A nanobody against a bacterial DUF4242 domain-containing protein

The starting design is a nanobody that sets all three of its CDR loops against a patch of helices and loops on a bacterial DUF4242 domain-containing protein. Every structure and binding outcome here is predicted by computation, and none has been measured in an assay.

Target sequence: MPRYVVERDLPDAGKLSSSDLQGISQKSCDVLEQLGPKVQWVESYVTDDKVYCVYISPDETLIRKHAELGEFPVTSIKEVKTIIDPTTAE

Starting nanobody: EVQLVESGGGLVQPGGSLRLSCAASGRAFSIYIMGWYRQAPGKGRELVAGISALGRRTGYADSVKGRFTISRDNAKNTLYLQMNSLRPEDTAVYYCAFSVILDISSDPEKYSYWGQGTLVTVSS

Numbering runs sequentially along each chain, without an antibody scheme. In CDR1, Ala28 rests on target Leu10 and Leu16, Ile31 lies against target Leu10, Asp20 and Ile24, and Tyr32 hydrogen-bonds to that aspartate. CDR2 gathers around target Glu71, with hydrogen bonds from Ser52 and the backbone of Ala53 and Leu54, packing from Arg56 and a salt bridge from Arg57. In CDR3, Val100 covers target Gly23 and Ile24, Leu102 meets target Lys27 and Val31, and Tyr113 hydrogen-bonds to target Asp20.

The first trial, R27Y, is computed to be about neutral. The binder's arginine only grazes the target between Pro11 and Asp20, whereas the tyrosine settles against target Asp12 and Lys15. The firmer contact brings no clear benefit, and the starting design stays.

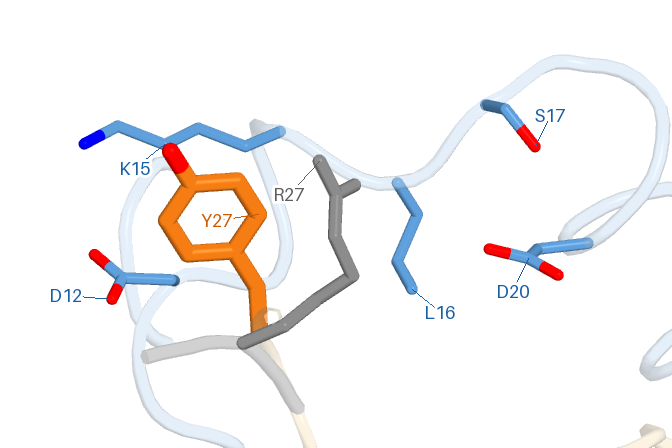
R27Y, with the old side chain in gray, the new one in orange and target Asp12, Lys15, Leu16, Ser17 and Asp20 in blue. Each close-up shows one of several predicted models, with close polar atoms joined by dashes; some don't hold up in repeat predictions, and the text doesn't count them.

R57Q+Y113T is computed to be unfavorable. No reliable pose emerges, so only the old contacts can guide us. Glutamine lacks the charge for the salt bridge to target Glu71, and threonine is probably too short to reach target Asp20. Either loss could be responsible.

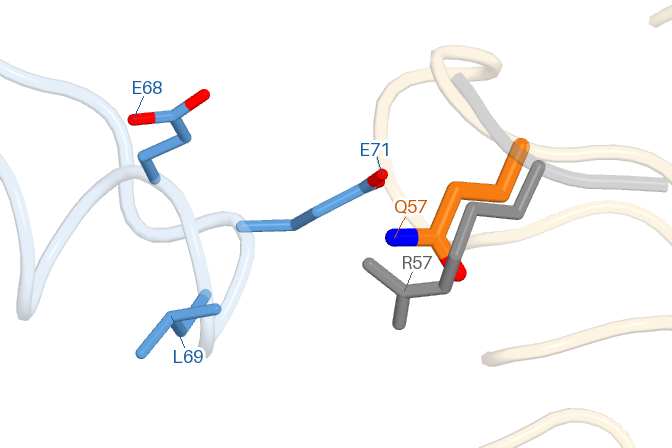
R57Q beside target Glu68, Leu69 and Glu71.

With S30E, the computed result is essentially unchanged. Serine scarcely reaches target Leu10, and glutamate only brushes it and Pro11, as suits a peripheral position. Binder Arg27 gains a hydrogen bond to target Ser17 and binder Ile31 meets target Leu16, but the mutation is not kept.

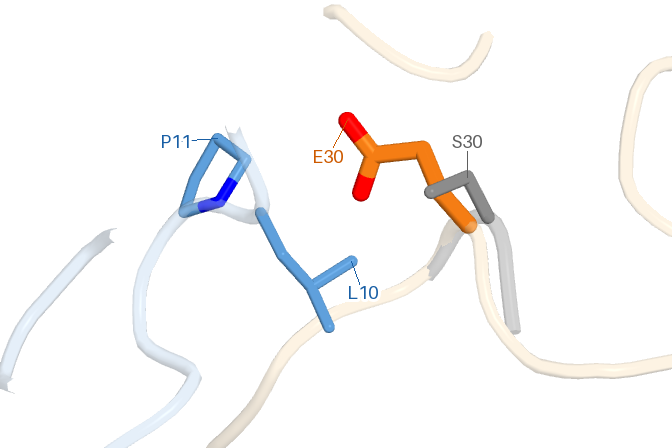
S30E near target Leu10 and Pro11.

The pair G26E+L102W comes out as unfavorable in the computation, with no dependable placement of the binder. Tryptophan may be too bulky for the leucine's place on target Lys27 and Val31. Alternatively, the glutamate may be repelled by target Asp12, which the glycine skims.

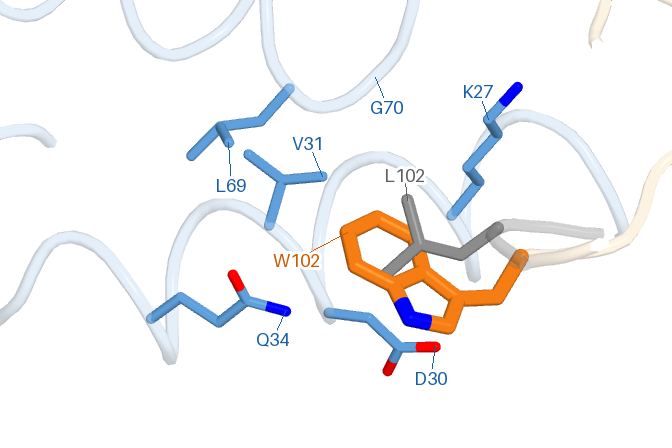
L102W with target Lys27, Asp30, Val31, Gln34, Leu69 and Gly70.

R27Y+S52G+I101M is computed to be favorable and becomes the best design so far. Binder Tyr27 again lies on target Asp12 and Lys15, Gly52 gives up the serine's hydrogen bond to target Glu71, and Met101, like the isoleucine, hardly engages target Lys27. Meanwhile the backbone of binder Arg56 gains a hydrogen bond to target Glu71, Arg57 bonds to the backbone of target Leu69, and Ile31 reaches target Leu16. Glycine may let CDR2 close more snugly around the glutamate, but the trial cannot assign the credit.

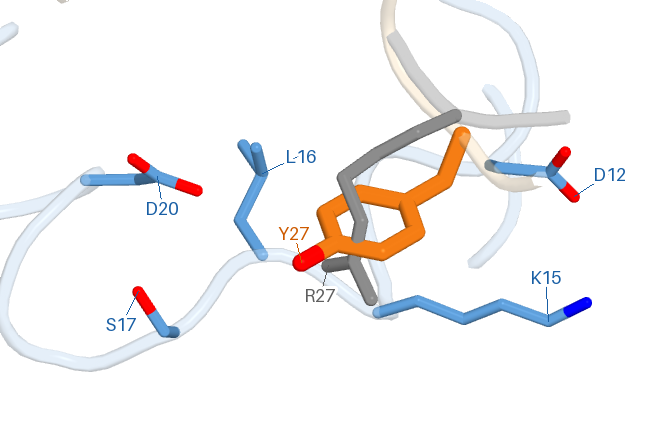
R27Y among target Asp12, Lys15, Leu16, Ser17 and Asp20.

On that background, R56Y is computed to be favorable and is carried forward. The tyrosine keeps the backbone hydrogen bond to target Glu71 and adds packing against both Glu68 and Glu71, while the backbone of binder Arg57 now bonds to Glu71 too. Arginine might seem the natural partner for these acidic residues, but it makes no salt bridge here. A ring lying along their aliphatic stems apparently serves better.

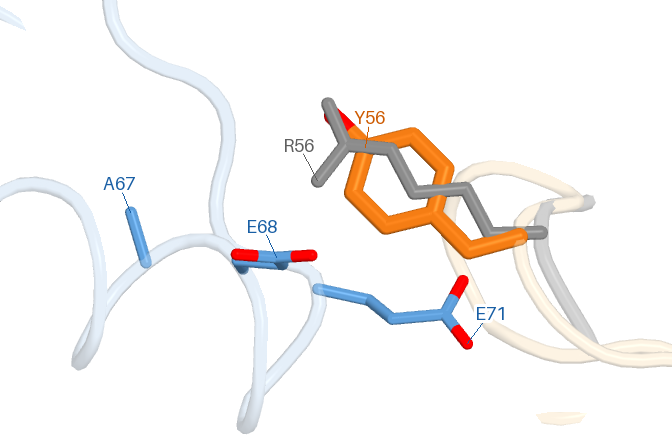
R56Y alongside target Ala67, Glu68 and Glu71.

For Y32V+G55M, the computed effect is strongly unfavorable, and the pose becomes uncertain. Valine cannot supply the tyrosine's hydrogen bond to target Asp20. Binder Gly55 bonds to target Glu71 through its backbone, and a side chain there could distort the turn, so both mutations are suspect.

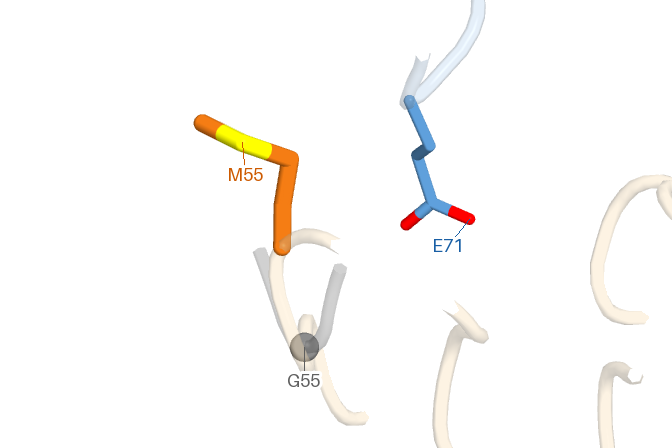
G55M next to target Glu71.

G26L+S112R is computed to be favorable, and both mutations join the best design so far. Binder Ser112 has no lasting contact, but the longer arginine reaches target Ser19 with a hydrogen bond. Leu26 loses the glycine's faint contact with target Asp12 and finds no steady replacement. The new bond is the visible explanation, although an indirect effect of the leucine on CDR1 remains possible.

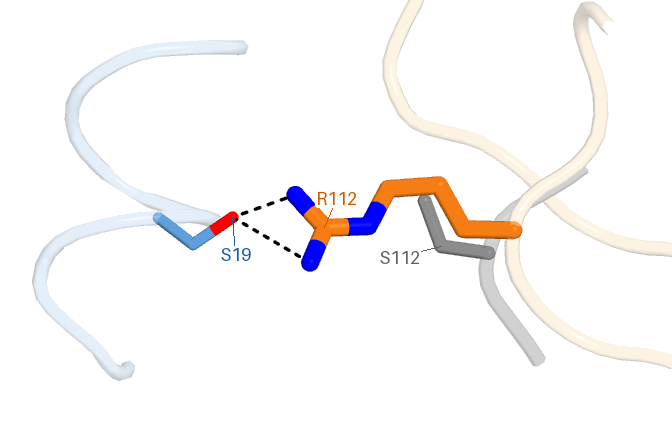
S112R with target Ser19.

The reversion Y27R is computed to be unfavorable. Arginine still lies against target Asp12 and Lys15 and even adds a salt bridge to Asp12, so the contacts do not explain the result. The same two residues scored alike in the starting design, which suggests that the preference for tyrosine depends on the rest of the binder.

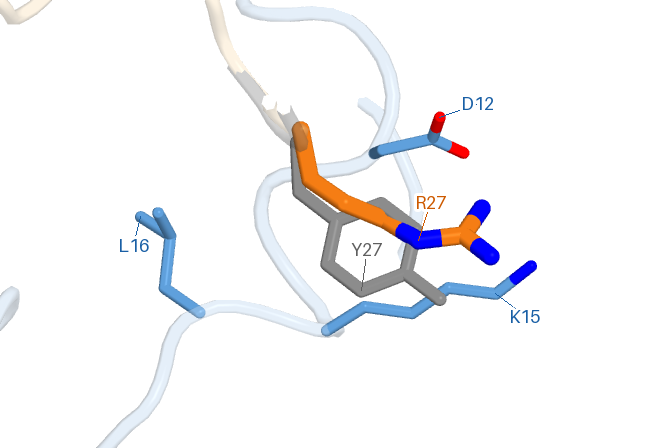
Y27R beside target Asp12, Lys15 and Leu16.

Y27Q+V100T+L102A is strongly unfavorable by computation. Glutamine preserves the contacts with target Asp12 and Lys15, but binder Thr100 loses target Ile24 and Ala102 loses target Val31. Both are hydrophobic side chains on the target helix, and the likeliest reading is that a more polar or shorter partner covers them poorly.

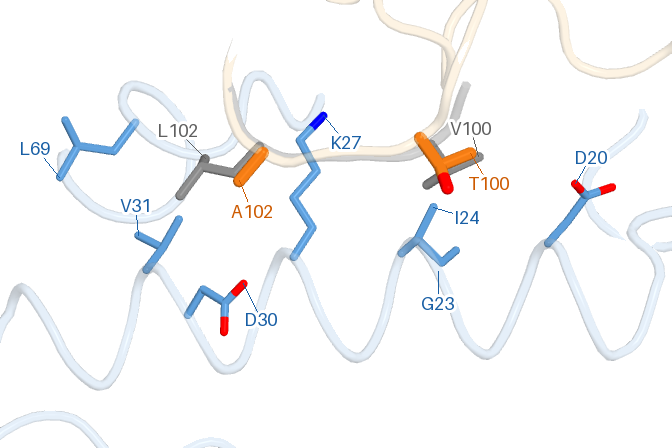
V100T+L102A with target residues including Gly23, Ile24, Lys27 and Val31.

Next comes Y32W+V100I, which is computed to be favorable and is retained. Tryptophan stays against target Asp20 without the tyrosine's hydrogen bond, and isoleucine keeps target Gly23 and Ile24 while extending to Asp20. Binder Tyr27 now hydrogen-bonds to that aspartate and rests on it and on target Leu16, which binder Ile31 releases. The somewhat larger side chains seem to fill this region better, though their contributions cannot be separated.

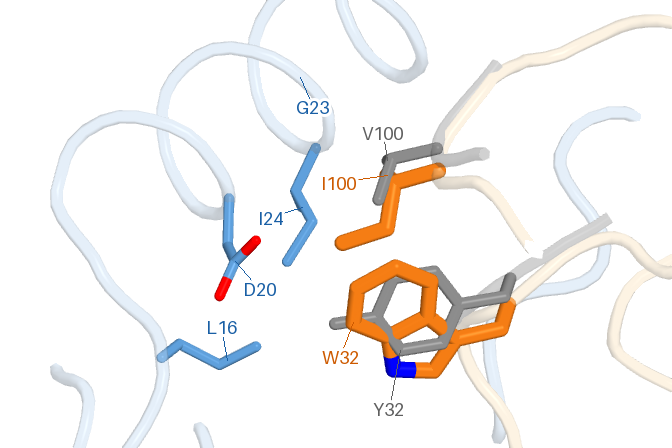
Y32W+V100I with target Leu16, Asp20, Gly23 and Ile24.

L54S+I100K is computed to be highly unfavorable and yields no trustworthy pose. Binder Leu54 lies across target Glu71, Phe72 and Pro73, a surface that serine is too small to cover. Lysine would put a charge where binder Ile100 meets target Gly23 and Ile24. Both changes plausibly undo nonpolar packing.

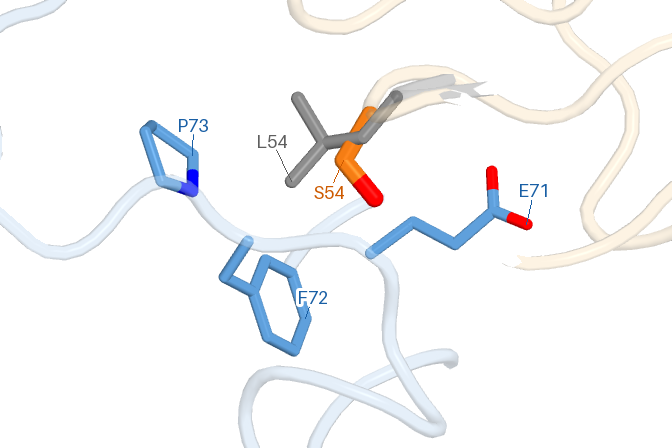
L54S beside target Glu71, Phe72 and Pro73.

The computation also finds Y27R+I100Y strongly unfavorable. Binder Arg27 forms a salt bridge with target Asp20 but leaves Asp12, and binder Arg112 loses the salt bridge it has by now made with Asp20. Tyr100 loses target Ile24, suggesting that a large ring fits less well than a branched aliphatic chain. Renewed contact between binder Ile31 and target Leu16 does not compensate.

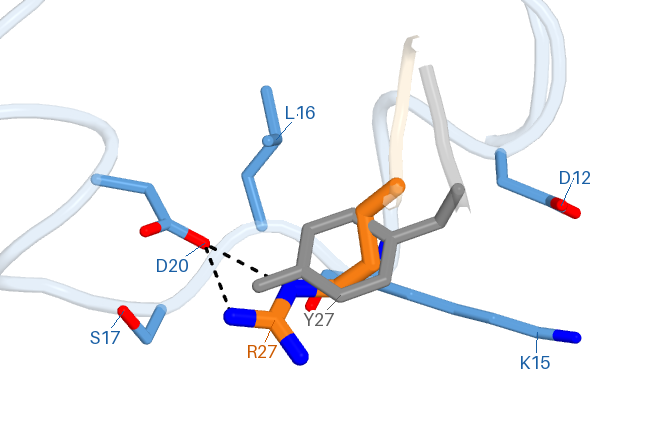
Y27R among target Asp12, Lys15, Leu16, Ser17 and Asp20.

Within CDR2, A53F+Y56S+R57K is computed to be very unfavorable, and the binder cannot be placed with confidence. All three original residues hydrogen-bond to target Glu71 through their backbones. Phenylalanine may crowd that arrangement, serine removes the ring lying on target Glu68, and lysine offers fewer hydrogen-bond donors than arginine.

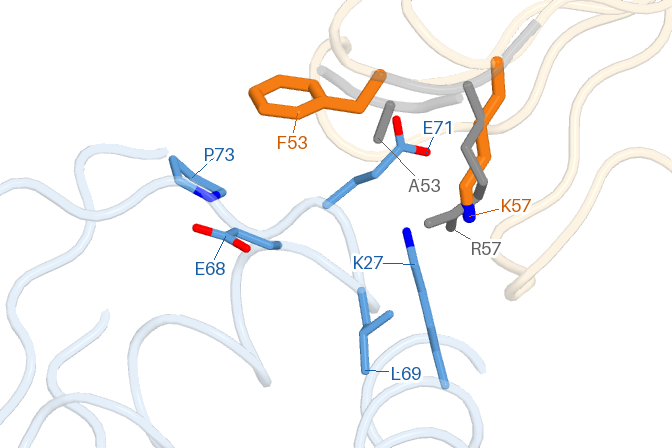
A53F+R57K with target Lys27, Glu68, Leu69, Glu71 and Pro73.

L54F+R57K likewise has a strongly unfavorable computed outcome and no reliable pose. Both mutations look conservative, since they preserve hydrophobicity and charge. Shape therefore seems to matter, whether in the leucine's fit on target Phe72 and Pro73, the arginine's bridging of target Leu69 and Glu71, or both.

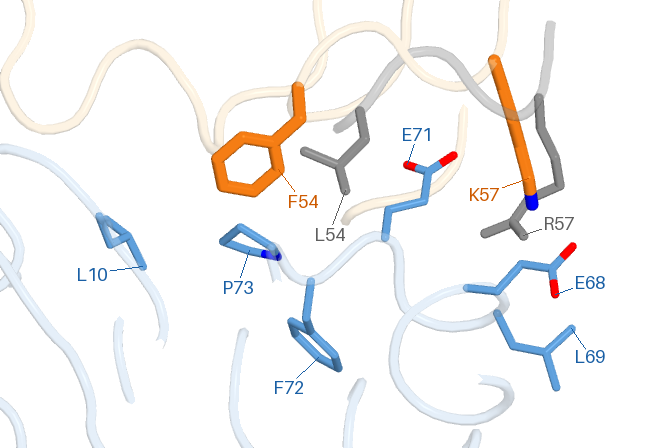
L54F+R57K with target residues including Leu69, Glu71, Phe72 and Pro73.

Y27P+R57K is computed to be unfavorable. Proline retains target Asp12, Lys15 and Leu16 but loses Asp20, while binder Ile31 regains Leu16. Binder Lys57 only brushes target Leu69 and Glu71, with the arginine's hydrogen bonds and salt bridge gone. Positive charge alone appears insufficient there, although the proline may share the blame.

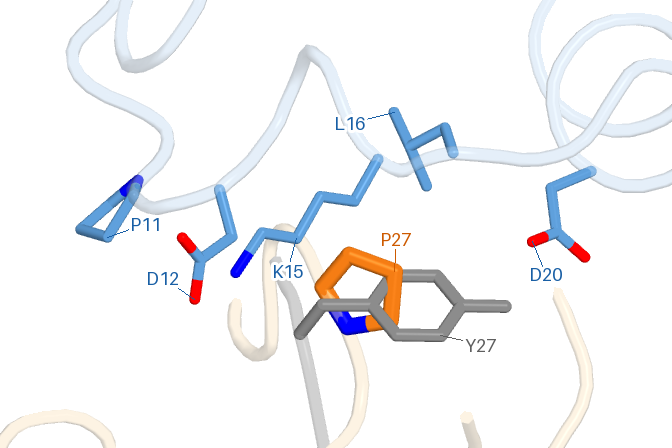
Y27P near target Pro11, Asp12, Lys15, Leu16 and Asp20.

Restoring two starting residues with Y56R+R112S is computed to be unfavorable. Binder Arg56 holds on to target Glu71 but not Glu68, and Ser112 gives up the salt bridge to target Asp20. This agrees with the earlier trials that introduced the tyrosine and arginine.

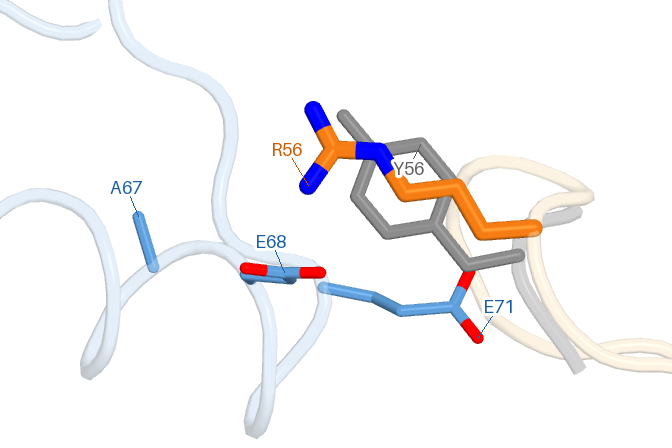
Y56R alongside target Ala67, Glu68 and Glu71.

A28Y, on its own, is computed to be strongly unfavorable. The alanine nestles against target Leu10 and Leu16 and makes a backbone-to-backbone hydrogen bond with target Pro11. Tyrosine loses Leu10 and that bond, and hydrogen-bonds to target Asp20 instead, while binder Tyr27 loses its hold on target Leu16 and Asp20. A small side chain probably allows CDR1 its close approach.

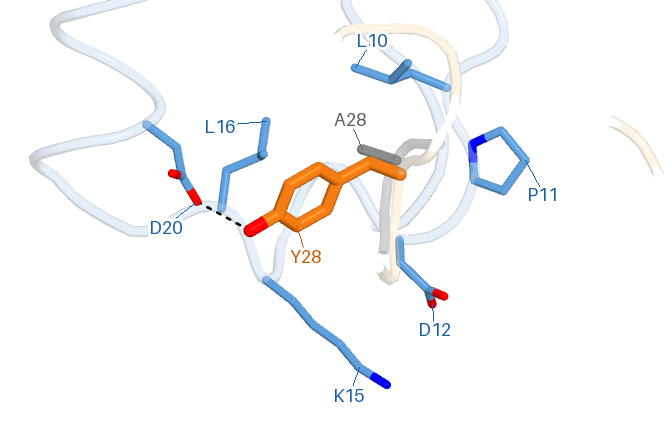
A28Y among target Leu10, Pro11, Asp12, Lys15, Leu16 and Asp20.

For Y27R+Y56S, the computed result is highly unfavorable. Binder Arg27 makes a salt bridge to target Asp20 and a hydrogen bond to the backbone of target Lys15, and binder Ile31 and Arg57 also add contacts. Ser56, however, scarcely reaches target Glu71, binder Gly55 loses its bond to that glutamate, and Leu54 comes off target Phe72 and Pro73. The ring at position 56 may thus help seat the whole CDR2 turn, though Y27R was also unfavorable alone.

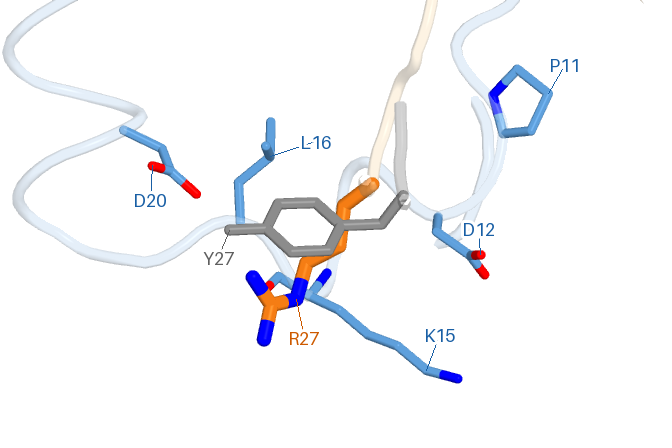
Y27R with target Pro11, Asp12, Lys15, Leu16 and Asp20.

The best design overall carries G26L+R27Y+Y32W+S52G+R56Y+V100I+I101M+S112R. It is computed to be far more favorable than the start, and its interface is predicted with confidence.

Final nanobody: EVQLVESGGGLVQPGGSLRLSCAASLYAFSIWIMGWYRQAPGKGRELVAGIGALGYRTGYADSVKGRFTISRDNAKNTLYLQMNSLRPEDTAVYYCAFSIMLDISSDPEKYRYWGQGTLVTVSS

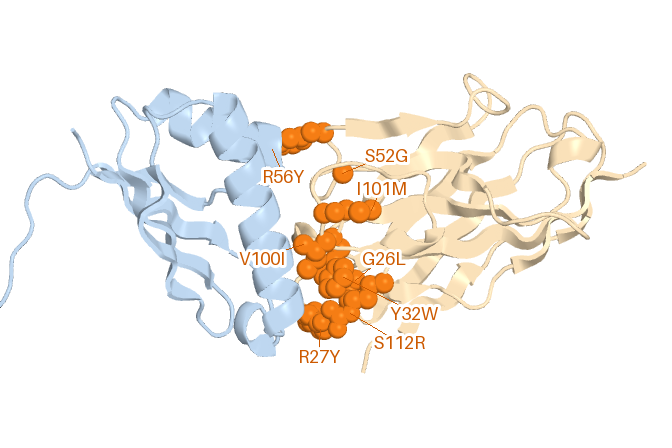
The whole final complex, with the target in pale blue, the binder in pale orange and side chains that differ from the start as orange spheres.

The predictions favor a binder whose CDR2 backbone, from Ala53 to Arg57, cradles target Glu71. Supporting it are Leu54 on target Phe72 and Pro73, Tyr56 on target Glu68, and Arg57 linking the glutamate to the backbone of target Leu69. In CDR1 they favor tyrosine at 27, a small residue at 28, Ile31 against target Ile24 and Phe72, and an aromatic residue at 32 over target Asp20. In CDR3 they favor branched aliphatic side chains at 100 and 102 to cover target Ile24 and Val31, with Arg112 reaching target Asp20.

The clearest things to avoid are a bulky ring at binder position 28 and a return to arginine at 27 or 56. Combined mutations argue less directly against lysine or glutamine at 57, serine at 56, replacing residues 53 to 55, and polar or poorly sized side chains at 100 and 102. On this surface, a new salt bridge is no guarantee of better predicted binding, and close packing with intact backbone hydrogen bonds appears to be the safer guide.